Designing a minibinder for a Pectobacterium ProQ/FINO family protein

A surface that mixes exposed hydrocarbon with charges of both signs poses a double problem: a binder must cover the nonpolar groups without stranding the charged ones. The largely helical site on this ProQ/FINO family protein from Pectobacterium is such a surface. All structures and outcomes here are computed predictions, not measurements.

Target sequence: MADKEPARTASSAPLTTGLQRISLHQSLSRICSIWPLLWPGWKRRRFRPVVIGIAQQMHQWLKDHPDSPLTHGEIVRVMRFVTNQLGYLEQMTAGASRYDLDGQPATIVTAEEALFSQTRIEAIHKQIALRKANSKECDQREPDRAD

Starting binder: SEEEEEEEKEEAKEELREFIDDIDAFLDLFIKRTKNKKLKKAAKDVKKSVDEIVEEILSEEESLELLELFAGDNRYYFMRLIVKRIRKKVEEDE

In the starting model, binder helices 1 and 3 surround target Phe116. Helix 1 offers carboxylates to target Arg80 and Arg120, and helix 3 offers arginines to target Glu112 and Glu113. Each round modifies the baseline, the best design so far.

1. For E3N+R75S, predicted binding is greatly weakened relative to the baseline. Binder Glu3, in helix 1, has no steady partner, whereas Arg75, in helix 3, hydrogen-bonds to target Thr83 and Asn84 and lies against Phe116. The variant cannot be placed reliably. Serine is probably too short to replace arginine, although the two changes are not separated. Both are discarded.

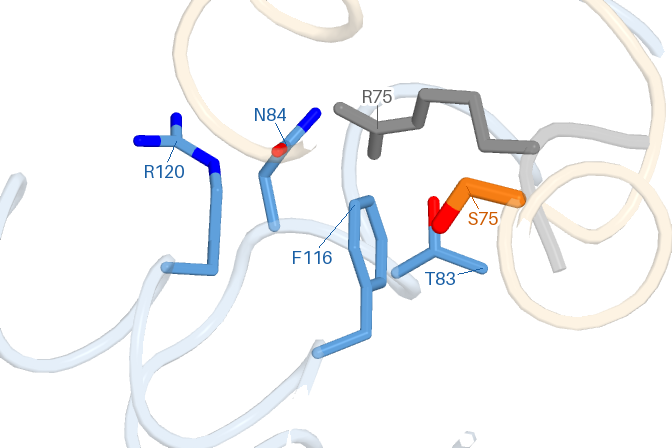
R75S, overlaid on the baseline pose, near target Thr83, Asn84, Phe116 and Arg120, with the old side chain gray, the new one orange and target residues blue. The close-ups each come from a single predicted structure, whose polar contacts are dashed; some don't hold up in repeat predictions, and the text doesn't count them.

2. With I23W+A25Q, the binder is predicted to hold the target less tightly. These helix 1 positions originally touch target Phe116 and Thr119, respectively. Larger side chains may crowd the interface, but the modelled arrangement is too uncertain to show this. The baseline stands.

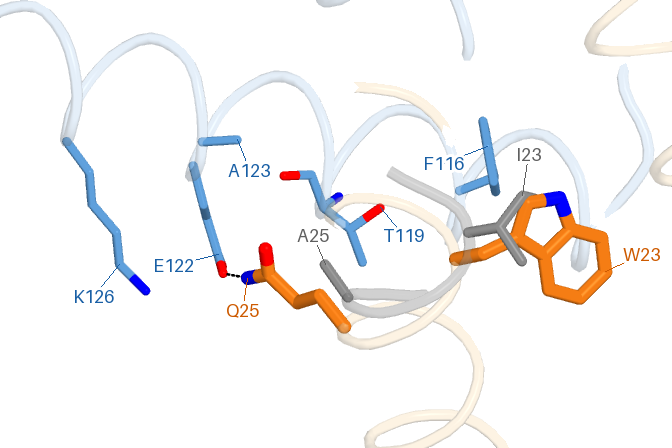
I23W+A25Q with target Phe116, Thr119, Glu122, Ala123 and Lys126.

3. Due to E15D+E68D, the modelled interaction is reinforced, and both changes are kept. Each acid shortens by one methylene, yet Asp15 in helix 1 still pairs with target Arg80, and Asp68 in the binder's loop still touches target Val76. Nearby, binder Asp73 gains a hydrogen bond to target Tyr88, while binder Arg75 loses one to target Asn84. Shorter acids may hold the same partners with less flexibility to surrender.

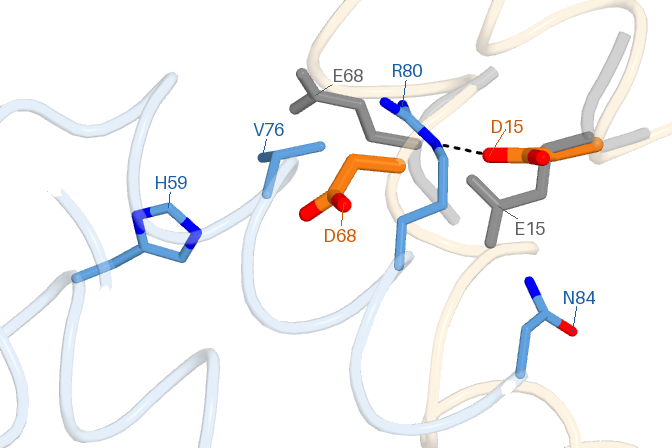
E15D+E68D with target His59, Val76, Arg80 and Asn84.

4. The S63D variant is predicted to be a far stronger binder and becomes the baseline. Neither side chain at this loop position steadily contacts the target. Elsewhere, binder Ile23 and Arg33 settle against target Phe116 and Leu115, respectively, and binder Arg75 gains a hydrogen bond to the backbone of target Thr83. The benefit seems indirect, perhaps arising from the loop's conformation or charge.

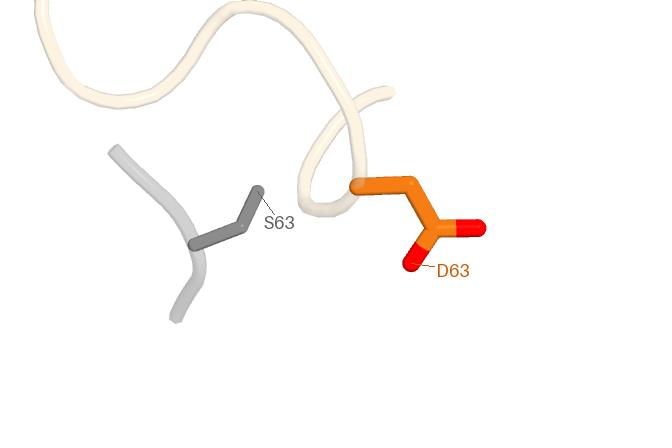
S63D, with the earlier binder overlaid on the new pose and no target residue near enough to draw.

5. For D73M+Y76F, computed binding falls sharply, and the pair is dropped. In baseline helix 3, Asp73 touches target Met79 and hydrogen-bonds to Tyr88. Binder Tyr76 sits among target Ile52, Met92, Glu113 and Phe116 and hydrogen-bonds to Ser117. Removing both polar groups plausibly explains why the variant has no dependable placement.

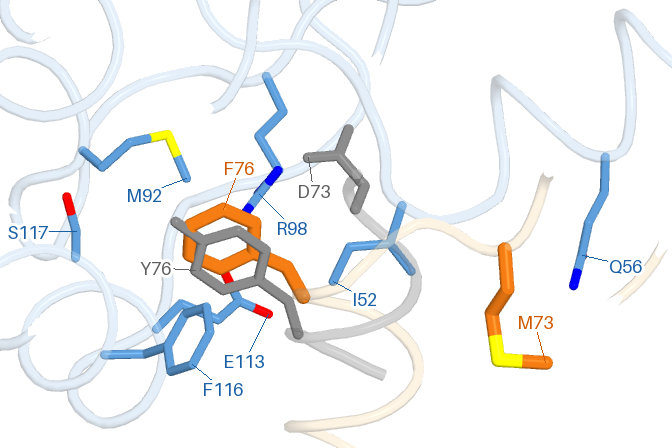
D73M+Y76F with target Ile52, Met92, Glu113, Phe116 and Ser117.

6. With L29W, the binder is expected to bind far less tightly. Leu29, in helix 1, rests on target Leu115, whereas the tryptophan variant finds no well-defined position on the target. The broad, rigid indole is probably too bulky here, despite its nonpolar neighbor. Leucine stays.

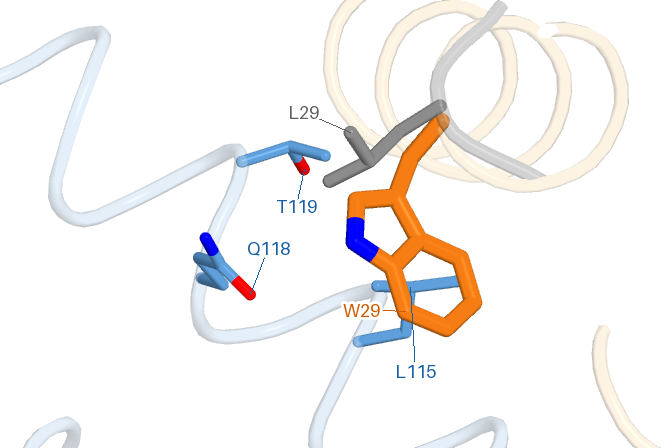
L29W, overlaid on the baseline pose, near target Leu115, Gln118 and Thr119.

7. Due to A25L+R80Y, the predicted interaction is severely undermined. Binder Arg80, in helix 3, lies against target Ile52 and forms a salt bridge with Glu113; tyrosine maintains neither contact. In helix 1, Leu25 only grazes target Thr119 and Ala123, where alanine sits against Thr119. The lost charge pair is a likely contributor, and neither change is kept.

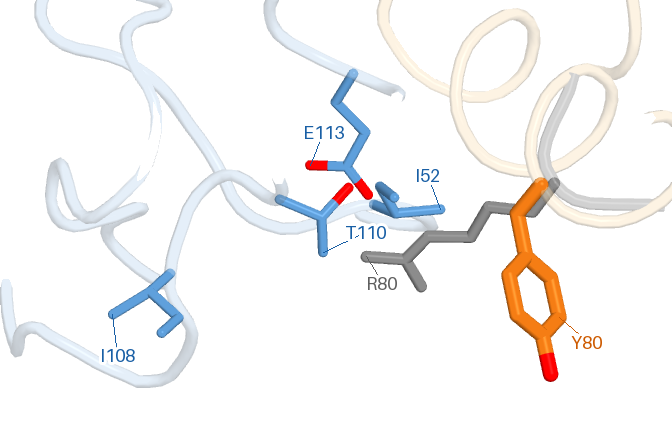
R80Y with target Ile52, Ile108, Thr110 and Glu113.

8. The F30D+M79S variant is a much weaker binder in the prediction and is set aside. Binder Phe30, in helix 1, covers target Leu115, while binder Met79, in helix 3, spans target Glu112, Glu113 and Phe116. Small polar replacements presumably strip away this nonpolar cover, though no trustworthy complex emerges.

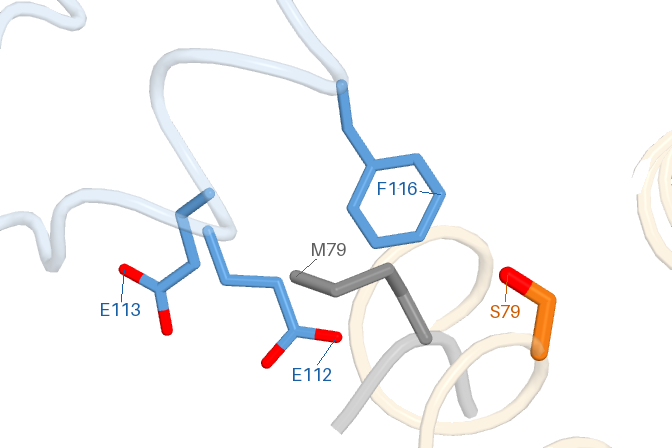
M79S with target Glu112, Glu113 and Phe116.

9. For R33L, the prediction is much weaker binding, so arginine remains. Arg33, in helix 1, leans on target Leu115, which leucine scarcely reaches. Binder Ile23 and Phe26 also lose contact with target Phe116 and Glu112, respectively, and binder Arg75 loses its bond to the target backbone. Reach or charge may matter more here than hydrophobicity.

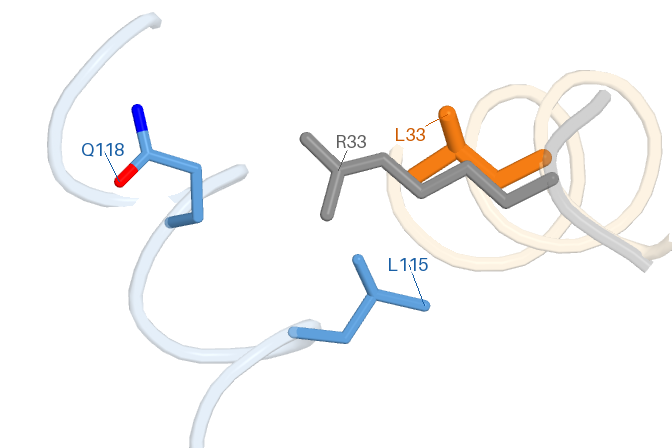
R33L with target Leu115 and Gln118.

10. With E8Q+Y76F+M79V, the modelled binder holds less tightly, and the baseline stands. In helix 1, Gln8 gives up a salt bridge to target Arg77. In helix 3, Phe76 keeps the tyrosine's neighbors but cannot hydrogen-bond to target Ser117, and the shorter Val79 no longer touches target Glu113. Any of these losses could contribute.

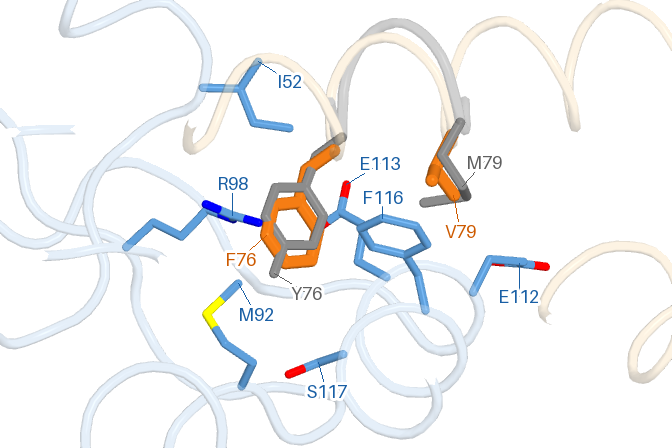
Y76F+M79V with target Ile52, Met92, Glu112, Glu113, Phe116 and Ser117.

11. Due to A25G+E62K+V83M, the computed interaction is reinforced, and all three changes enter the baseline. Gly25, in helix 1, makes less contact with target Thr119 than alanine does, and binder loop position 62 still has no steady partner. Met83, in helix 3, meets target Glu112 as valine does. Binder Arg80 no longer lies close to target Arg98, which may ease repulsion, but no single change can be credited.

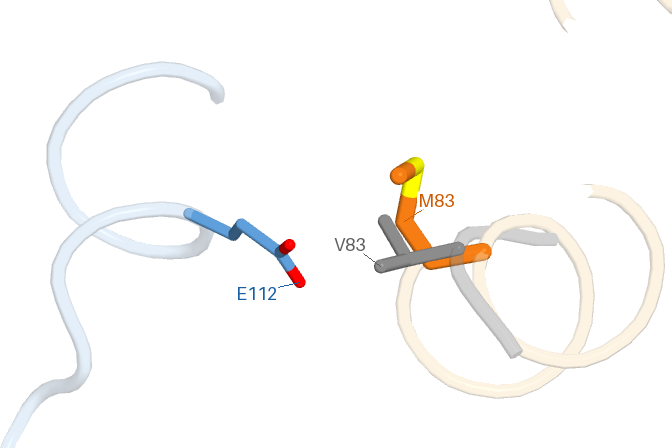
V83M with target Glu112.

12. The E11Y+R33F+Y77M variant, set against the baseline, is a far weaker predicted binder and is discarded. In helix 1, Glu11 originally pairs with target Arg80, and Arg33 meets target Leu115; in helix 3, Tyr77 touches target Ile52. The new arrangement is uncertain. Replacing Arg33 may hurt as in round 9, and tyrosine cannot supply Glu11's charge.

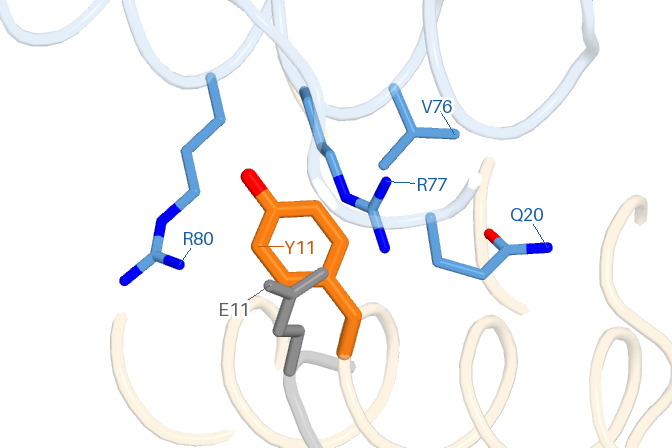
E11Y with target Gln20, Val76, Arg77 and Arg80.

13. For E8R+R87L, predicted binding is essentially unchanged, and the baseline is retained. Arg8, in helix 1, merely brushes target Gly73 in place of the salt bridge to Arg77. Leu87, in helix 3, loses the bridge to target Glu112. These outlying charge pairs seem dispensable, perhaps because water solvates the separated partners well.

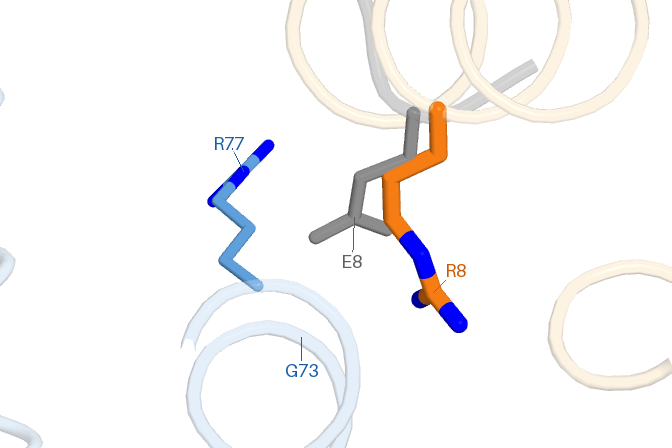
E8R with target Gly73 and Arg77.

14. With F19V+F26N+R75K, the binder is predicted to bind far less tightly, and nothing is carried forward. All three original side chains touch target Phe116. Binder Phe26 also covers target Glu112 and Leu115, and binder Arg75 bonds to target Thr83 and, in this baseline, Asn84. Losing two helix 1 rings and a branched hydrogen-bond donor in helix 3 probably explains why no reliable complex is modelled.

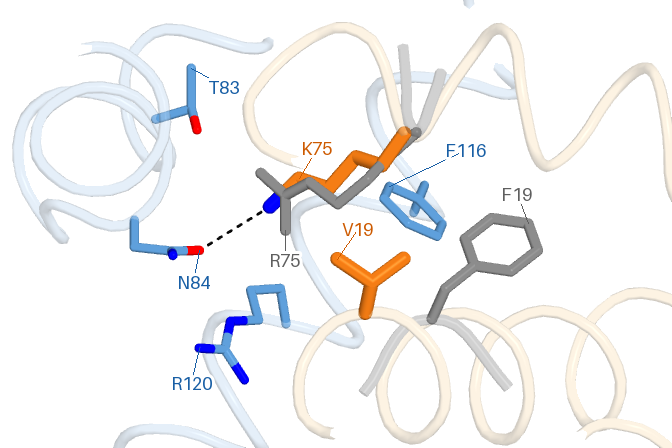
F19V+R75K with target Thr83, Asn84, Phe116 and Arg120.

15. After L29K, the modelled interaction is largely undisturbed, and leucine stays. Lysine preserves this helix 1 position's contacts with target Leu115 and Thr119 and adds a salt bridge to Glu122. Its slender chain apparently fits where tryptophan does not. The bridge brings no net gain, possibly because binder Arg80 again approaches target Arg98.

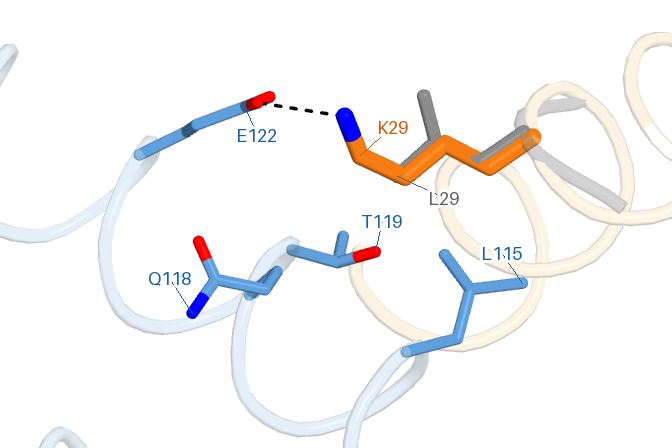
L29K with target Leu115, Gln118, Thr119 and Glu122.

16. The F30V+E65D+D68L variant is computed to be a far weaker binder and is dropped. In the binder's loop, Glu65 touches target His59 and pairs with Lys63, but the shorter Asp65 holds neither. Binder Leu68 touches target His59 and Val76 without aspartate's hydrogen bond to the histidine. Position 30, in helix 1, only skims target Leu115 before and after, so suspicion falls on the loop, though the changes are not separated.

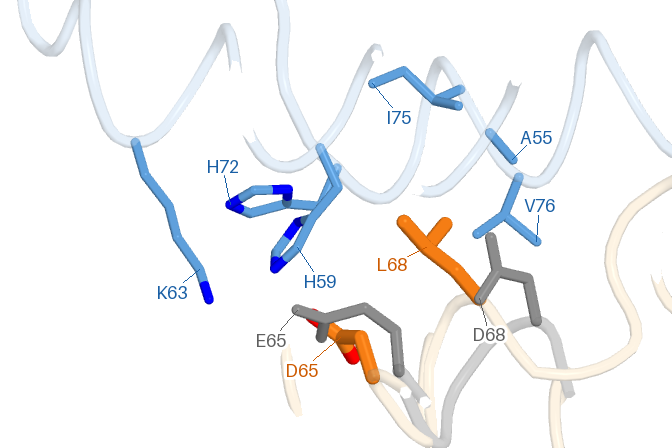
E65D+D68L with target His59, Lys63 and Val76.

The best design comes from round 11 and carries E15D+A25G+E62K+S63D+E68D+V83M. It is predicted to bind far more strongly than the starting binder, through a confidently modelled interface.

Final binder: SEEEEEEEKEEAKEDLREFIDDIDGFLDLFIKRTKNKKLKKAAKDVKKSVDEIVEEILSEEKDLELLDLFAGDNRYYFMRLIMKRIRKKVEEDE

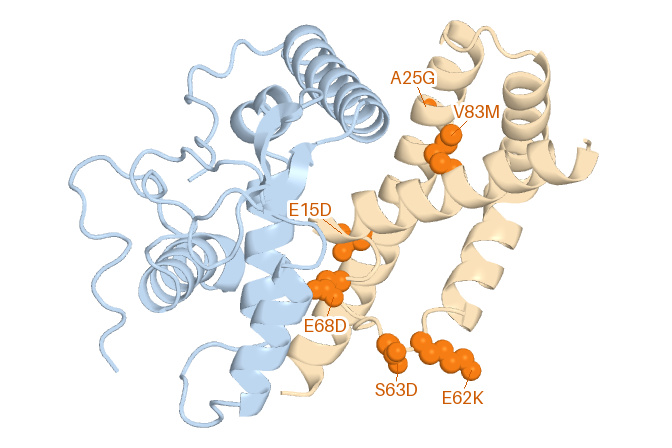
The final complex, with the target pale blue, the binder pale orange and side chains that differ from the start as orange spheres.

For this target, the predictions favor a nonpolar cover over target Phe116 and Leu115, supplied by binder Phe19, Ile23, Phe26 and Met79, with leucine or lysine at position 29 and arginine at 33. Beside it they favor hydrogen-bonding side chains: binder Asp73 for the backbone of target Gly53 and Ile54, Arg75 for target Thr83 and Asn84, and Tyr76 for target Ser117.

Around this center, they favor complementary charges: binder acids at 11 and 15 facing target Arg80, acids at 18 and 22 facing target Arg120, and binder Arg80 facing target Glu113. In the binder's loop, Glu65 and Asp68 engage target Lys63 and His59, while Asp63 helps without any steady contact.

The predictions disfavor tryptophan at binder position 29 and leucine at 33. On the weaker evidence of combined changes, they also disfavor enlarging positions 23 and 25, shrinking the nonpolar cover, and removing the central hydrogen-bonding groups.